User: How can a small helical binder grip a surface where greasy side chains and exposed backbone lie among charges of both signs? The target is a nuclear transport factor 2 family protein from an unclassified Actinomadura.

Target: MTSPVLTDQNRLLVLEAVSRFGASDIAGFTELLGEDFVSHNPRVAHDPATQSGRQAFADFLSGPGSAHLRDATVAAKHVLADDALVAVHTHVATPQGDLATVDLFRLDAGKIVEHWDVVQPVPEQVLHPHGMF

Starting binder: SLREEIKRVAIDALAELRERGDEEAVVDIKALINLFSMPDDPENNRAIKELVREFIRELEGSGDERIRELVALLREWLRSV

Reply: It has to cover the nonpolar patches while compensating polar groups for the water they lose. All structures and binding effects here are inferred by computation, not observed.

User: The first trial makes L35F and F55M. Binder Leu35 rests on target Leu15, its backbone hydrogen-bonded to target Ser19, while Phe55 grazes target Arg20.

Reply: The variant is far inferior to the start by the score. It has no reliable pose, so neither edit can be singled out.

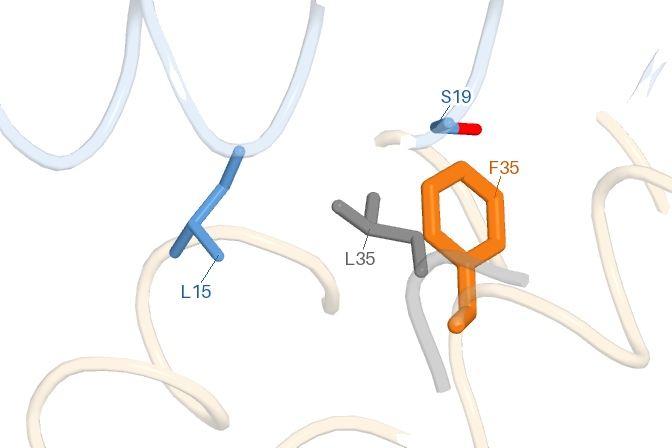
L35F near target Leu15 and Ser19, with the old side chain gray, the new one orange and target residues blue. Each close-up shows one of several predicted models, with close polar atoms joined by dashes; the discussion ignores those that don't recur across predictions.

User: What about L35F with K30L and E43D? Binder Lys30 lies against target Ala23, and Glu43 against target Arg11.

Reply: By the score, this is also far inferior, with no trustworthy placement. L35F is common to both setbacks but never appears alone.

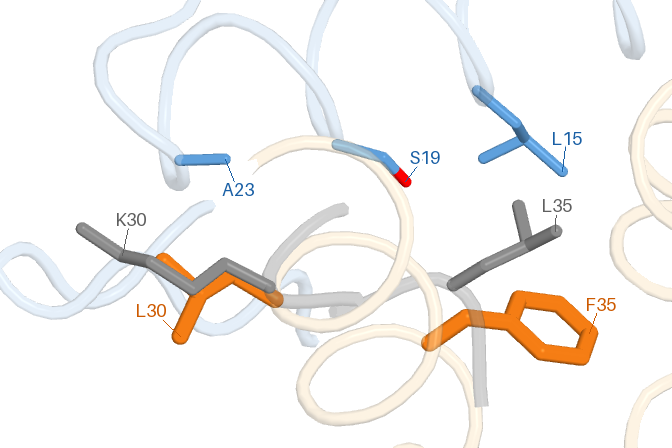
K30L and L35F, overlaid on the earlier pose, near target Leu15, Ser19 and Ala23.

User: Next come N34L and N44S. Binder Asn34 hydrogen-bonds to the backbone of target Ser19; Asn44 bonds to target Arg11 and touches Leu15.

Reply: The result is far inferior, its pose uncertain. Removing both amides may leave their polar partners unsatisfied.

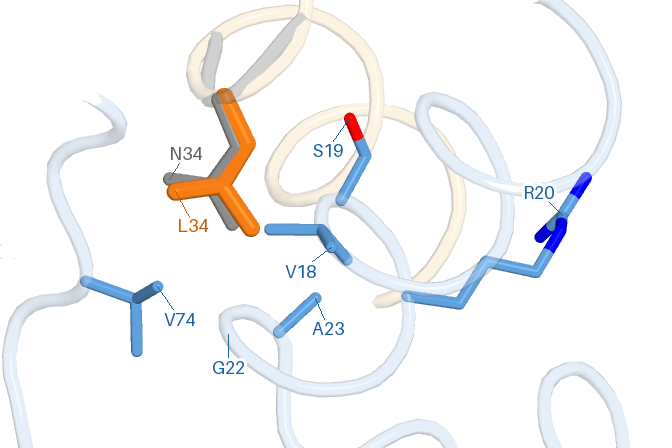
N34L, overlaid on the earlier pose, near target Val18, Ser19 and Val74.

User: And V27T, K30R and S37N? Binder Val27 touches target Asp25, Lys30 meets target Ala23, and Ser37 brushes target Ala76.

Reply: This set is superior by the score and becomes the running best. Thr27 keeps its contact, Asn37 skims the target strand, and Arg30 hydrogen-bonds to the backbone of target Gly22 and Ala23, although binder Asp28 loses its salt bridge to target Arg20. Arginine suits the free carbonyls at a helix end, which may explain the gain, but the edits share the credit.

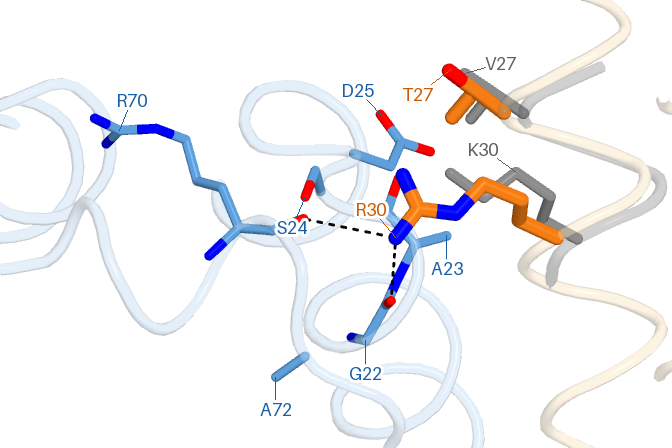
K30R and V27T near target Gly22, Ala23 and Asp25.

User: From there, what do N34S and N44Q do? The binder's asparagines still bond to target Ser19 and Arg11, respectively.

Reply: They leave it far inferior, without a dependable pose. Both replacements are polar, so side-chain length may matter.

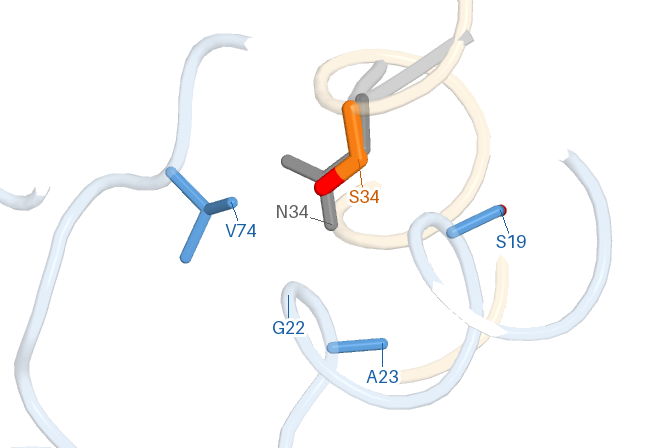
N34S near target Ser19 and Val74.

User: Consider N34Q, N37Q and L51H. Besides Asn34's bond, binder Asn37 skims target Val74 to Ala76, and Leu51 covers target Leu12, Leu15 and Glu16.

Reply: The score puts this far inferior to the running best. No clear pose emerges, though histidine may be too polar for that leucine patch.

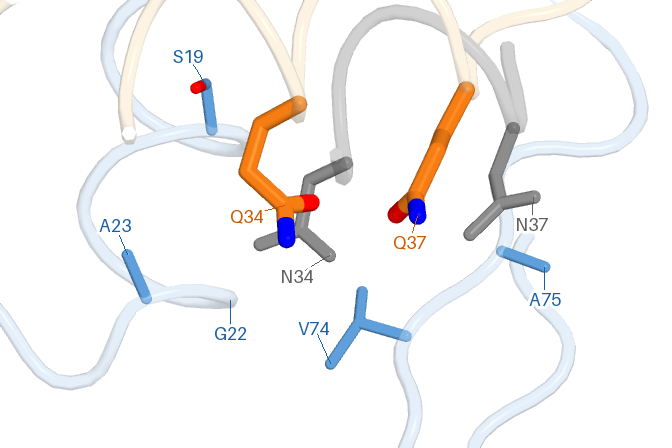
N34Q and N37Q near target Ser19, Val74 and Ala75.

User: How about R30H and N37R, replacing the binder's arginine at target Gly22 and Ala23 and its asparagine beside the strand?

Reply: That pair is far inferior. His30 keeps the hydrogen bond to Gly22 but loses the one to Ala23, while Arg37 only brushes the strand. Histidine's shorter reach may contribute.

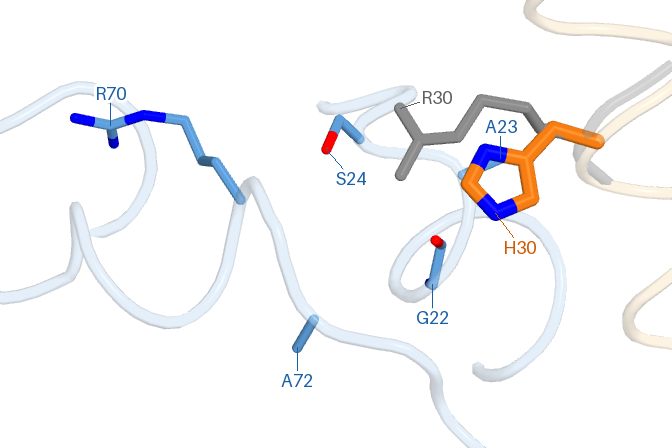
R30H near target Gly22 and Ala23.

User: Then R30K, L35A and L51F? Binder Arg30 bonds to the target's helix end, Leu35 now rests on target Ser19, and Leu51 on the leucine patch.

Reply: Far inferior by the score, with no credible pose. Keeping a positive charge at binder position 30 is not enough in this combination.

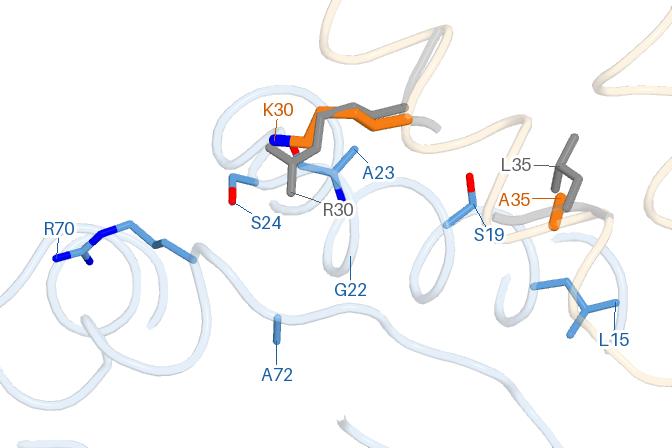
R30K and L35A, overlaid on the earlier pose, near target Ser19, Gly22 and Ala23.

User: Take E43K and L51S. Binder Glu43 grazes target Arg11, and Leu51 covers target Leu12, Leu15 and Glu16.

Reply: This variant proves far inferior. Lys43 puts a positive charge beside Arg11, and Ser51 hydrogen-bonds to Glu16 but uncovers the leucines. Repulsion and lost packing plausibly outweigh the new bond.

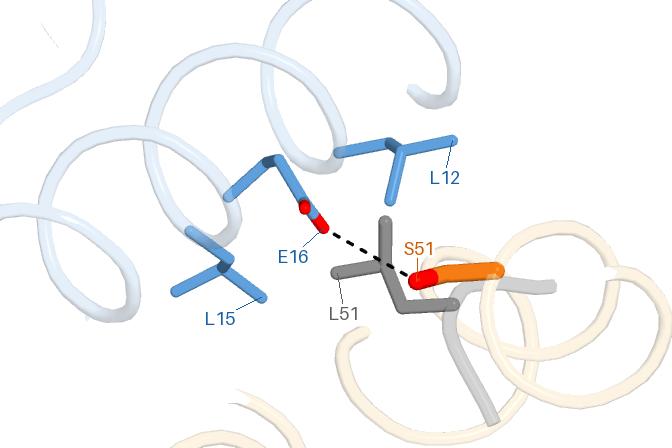
L51S near target Leu12, Leu15 and Glu16.

User: What of M38S and E43Y? Binder Met38 reaches from a loop onto target Leu15, Val18 and Ser19, and Glu43 sits at the edge of target Arg11.

Reply: By the score, they are far inferior. Ser38 scarcely reaches target Leu15 and Ala76, and Tyr43 only grazes Arg11. Losing methionine's nonpolar cover is a likely cost, despite new hydrogen bonds elsewhere.

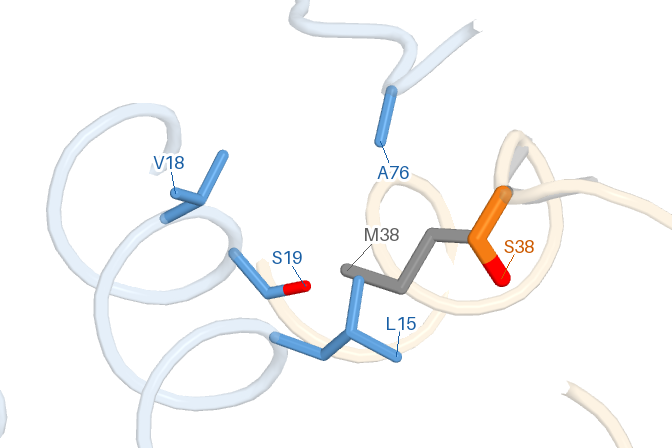
M38S near target Leu15, Val18 and Ser19.

User: Now R30H comes with I48F. Binder Arg30 holds target Gly22 and Ala23, while Ile48 lightly touches target Leu15.

Reply: The outcome is far inferior. The binder's placement is too uncertain for contacts to explain why.

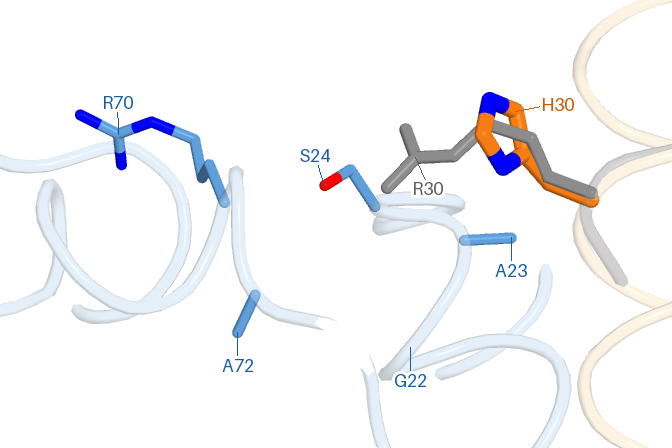
R30H, overlaid on the earlier pose, near target Gly22 and Ala23.

User: And N44F with A47F? Binder Asn44 bonds to target Arg11 and touches Leu15 and Val79; Ala47 sits against target Arg11 and Leu12.

Reply: These are inferior by the score. Phe44 lies on target Leu12 and Leu15, and Phe47 on target Leu12 and Glu16. The rings find nonpolar surface, but perhaps too little to repay the lost Arg11 bond.

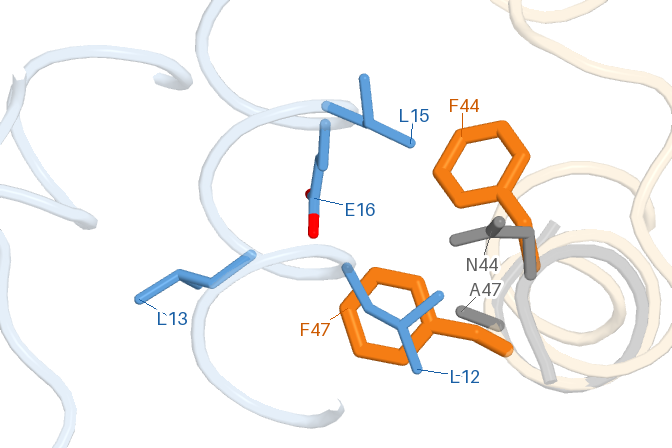
N44F and A47F near target Leu12, Leu15 and Glu16, with the old binder overlaid on the new pose.

User: Next are T27H, R30Y and R46Y. Binder Thr27 touches target Asp25, Arg30 bonds to the helix end, and Arg46 forms a salt bridge with target Asp8.

Reply: The combination is far inferior and lacks a convincing pose. Losing both arginines' polar contacts could be responsible.

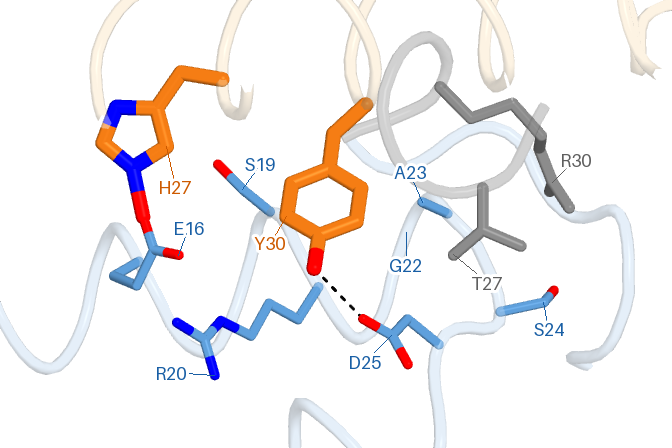
R30Y and T27H near target Gly22, Ala23 and Asp25.

User: What follows from R30A, L32F and E50D? Besides Arg30's backbone bonds, binder Leu32 grazes target Ser19 and Glu50 leans on target Leu12.

Reply: A far inferior design, with its pose unresolved. Alanine's side chain cannot hydrogen-bond, though the other edits may also matter.

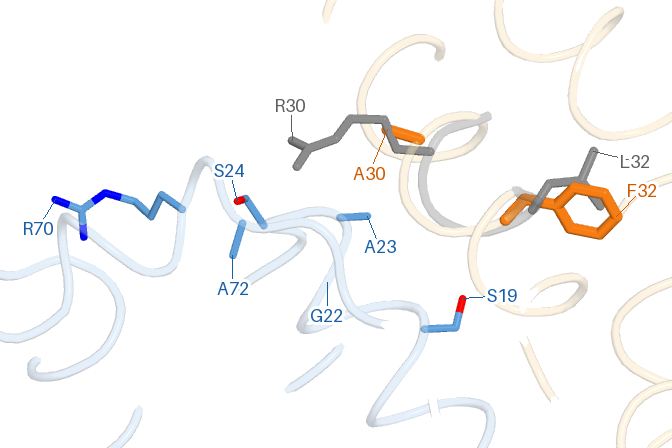
R30A and L32F, overlaid on the earlier pose, near target Ser19, Gly22 and Ala23.

User: How do T27A, R30H and E43I fare? The old binder residues meet target Asp25, the helix end and Arg11, respectively.

Reply: They are far inferior by the score, again without a reliable pose. Every replacement of Arg30 has fared poorly, though always alongside other edits.

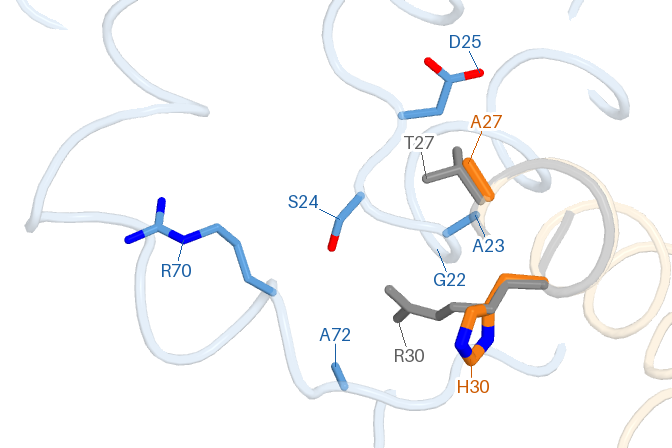
R30H and T27A, overlaid on the earlier pose, near target Gly22, Ala23 and Asp25.

User: What about A31K and N34T? Binder Ala31 hydrogen-bonds through its backbone to target Ser19, and Asn34 bonds to that serine's backbone.

Reply: The pair is superior by the score and becomes the running best. Lys31 stretches across target Ser19, Arg20 and Ala23 to a salt bridge with Asp25, despite Arg20's like charge. Thr34 trades the hydrogen bond for packing on target Val18, Ser19 and Val74, so that bond is dispensable here. Either the charge pairing or threonine's compact, branched shape could drive the gain.

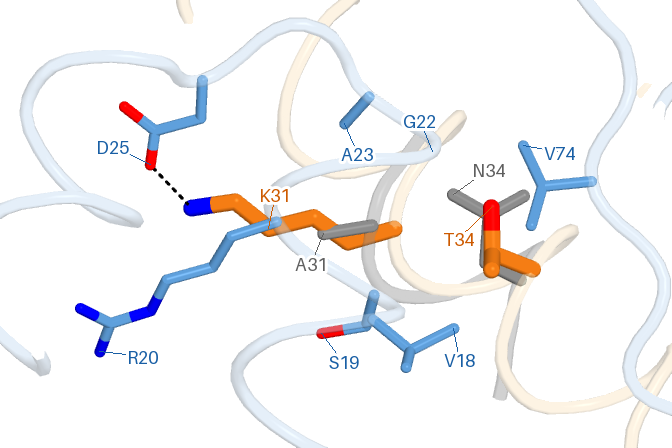
N34T and A31K near target Val18, Ser19, Arg20, Asp25 and Val74.

User: On that design, what do L35Y and E50V do? Binder Leu35 rests on target Ser19, and Glu50 on target Leu12.

Reply: The score is about level, so the running best stands. Tyr35 and Val50 keep the same partners. A ring can apparently fit at position 35, so bulk alone is a doubtful explanation for the L35F results.

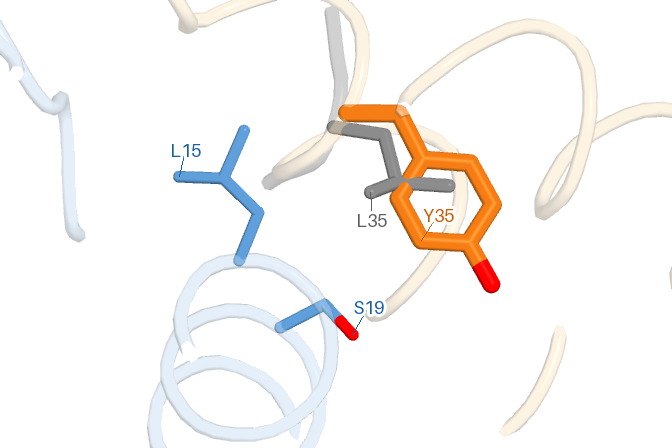
L35Y near target Leu15 and Ser19.

User: Which design is best overall?

Reply: The one carrying V27T, K30R, A31K, N34T and S37N. It is far superior to the start by the score, with a confidently predicted interface.

Final binder: SLREEIKRVAIDALAELRERGDEEAVTDIRKLITLFNMPDDPENNRAIKELVREFIRELEGSGDERIRELVALLREWLRSV

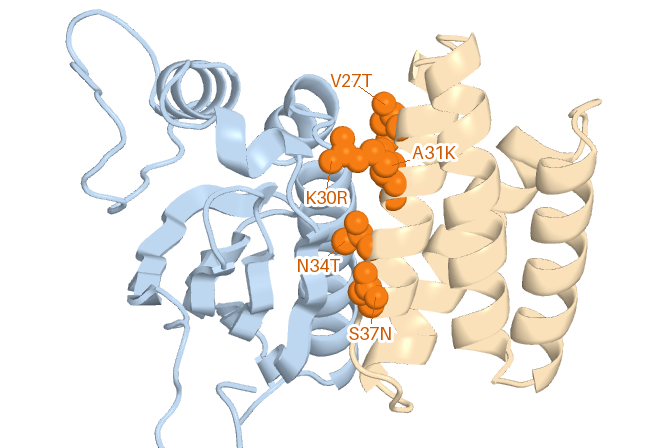
The final complex, with the target pale blue, the binder pale orange and side chains that differ from the start as orange spheres.

User: So what does this target want from a binder?

Reply: The predictions favor arginine at binder position 30, bonding to the backbone of target Gly22, Ala23 and Arg70 and to Ser24. Beside it, they favor lysine at 31 for target Asp25 and threonine at 34 against target Val18 and Val74. Binder Met38, Pro39 and Leu51 supply nonpolar cover for target Leu12, Leu15, Val18 and Val79, while binder Asn44 and Arg46 pair with target Arg11 and Asp8. Positions 35 and 50 allow some variation.

They disfavor replacing Arg30 or Asn44, putting serine at 38 or 51, and placing a positive charge beside target Arg11. Since every trial combines edits, each single-position preference remains an inference.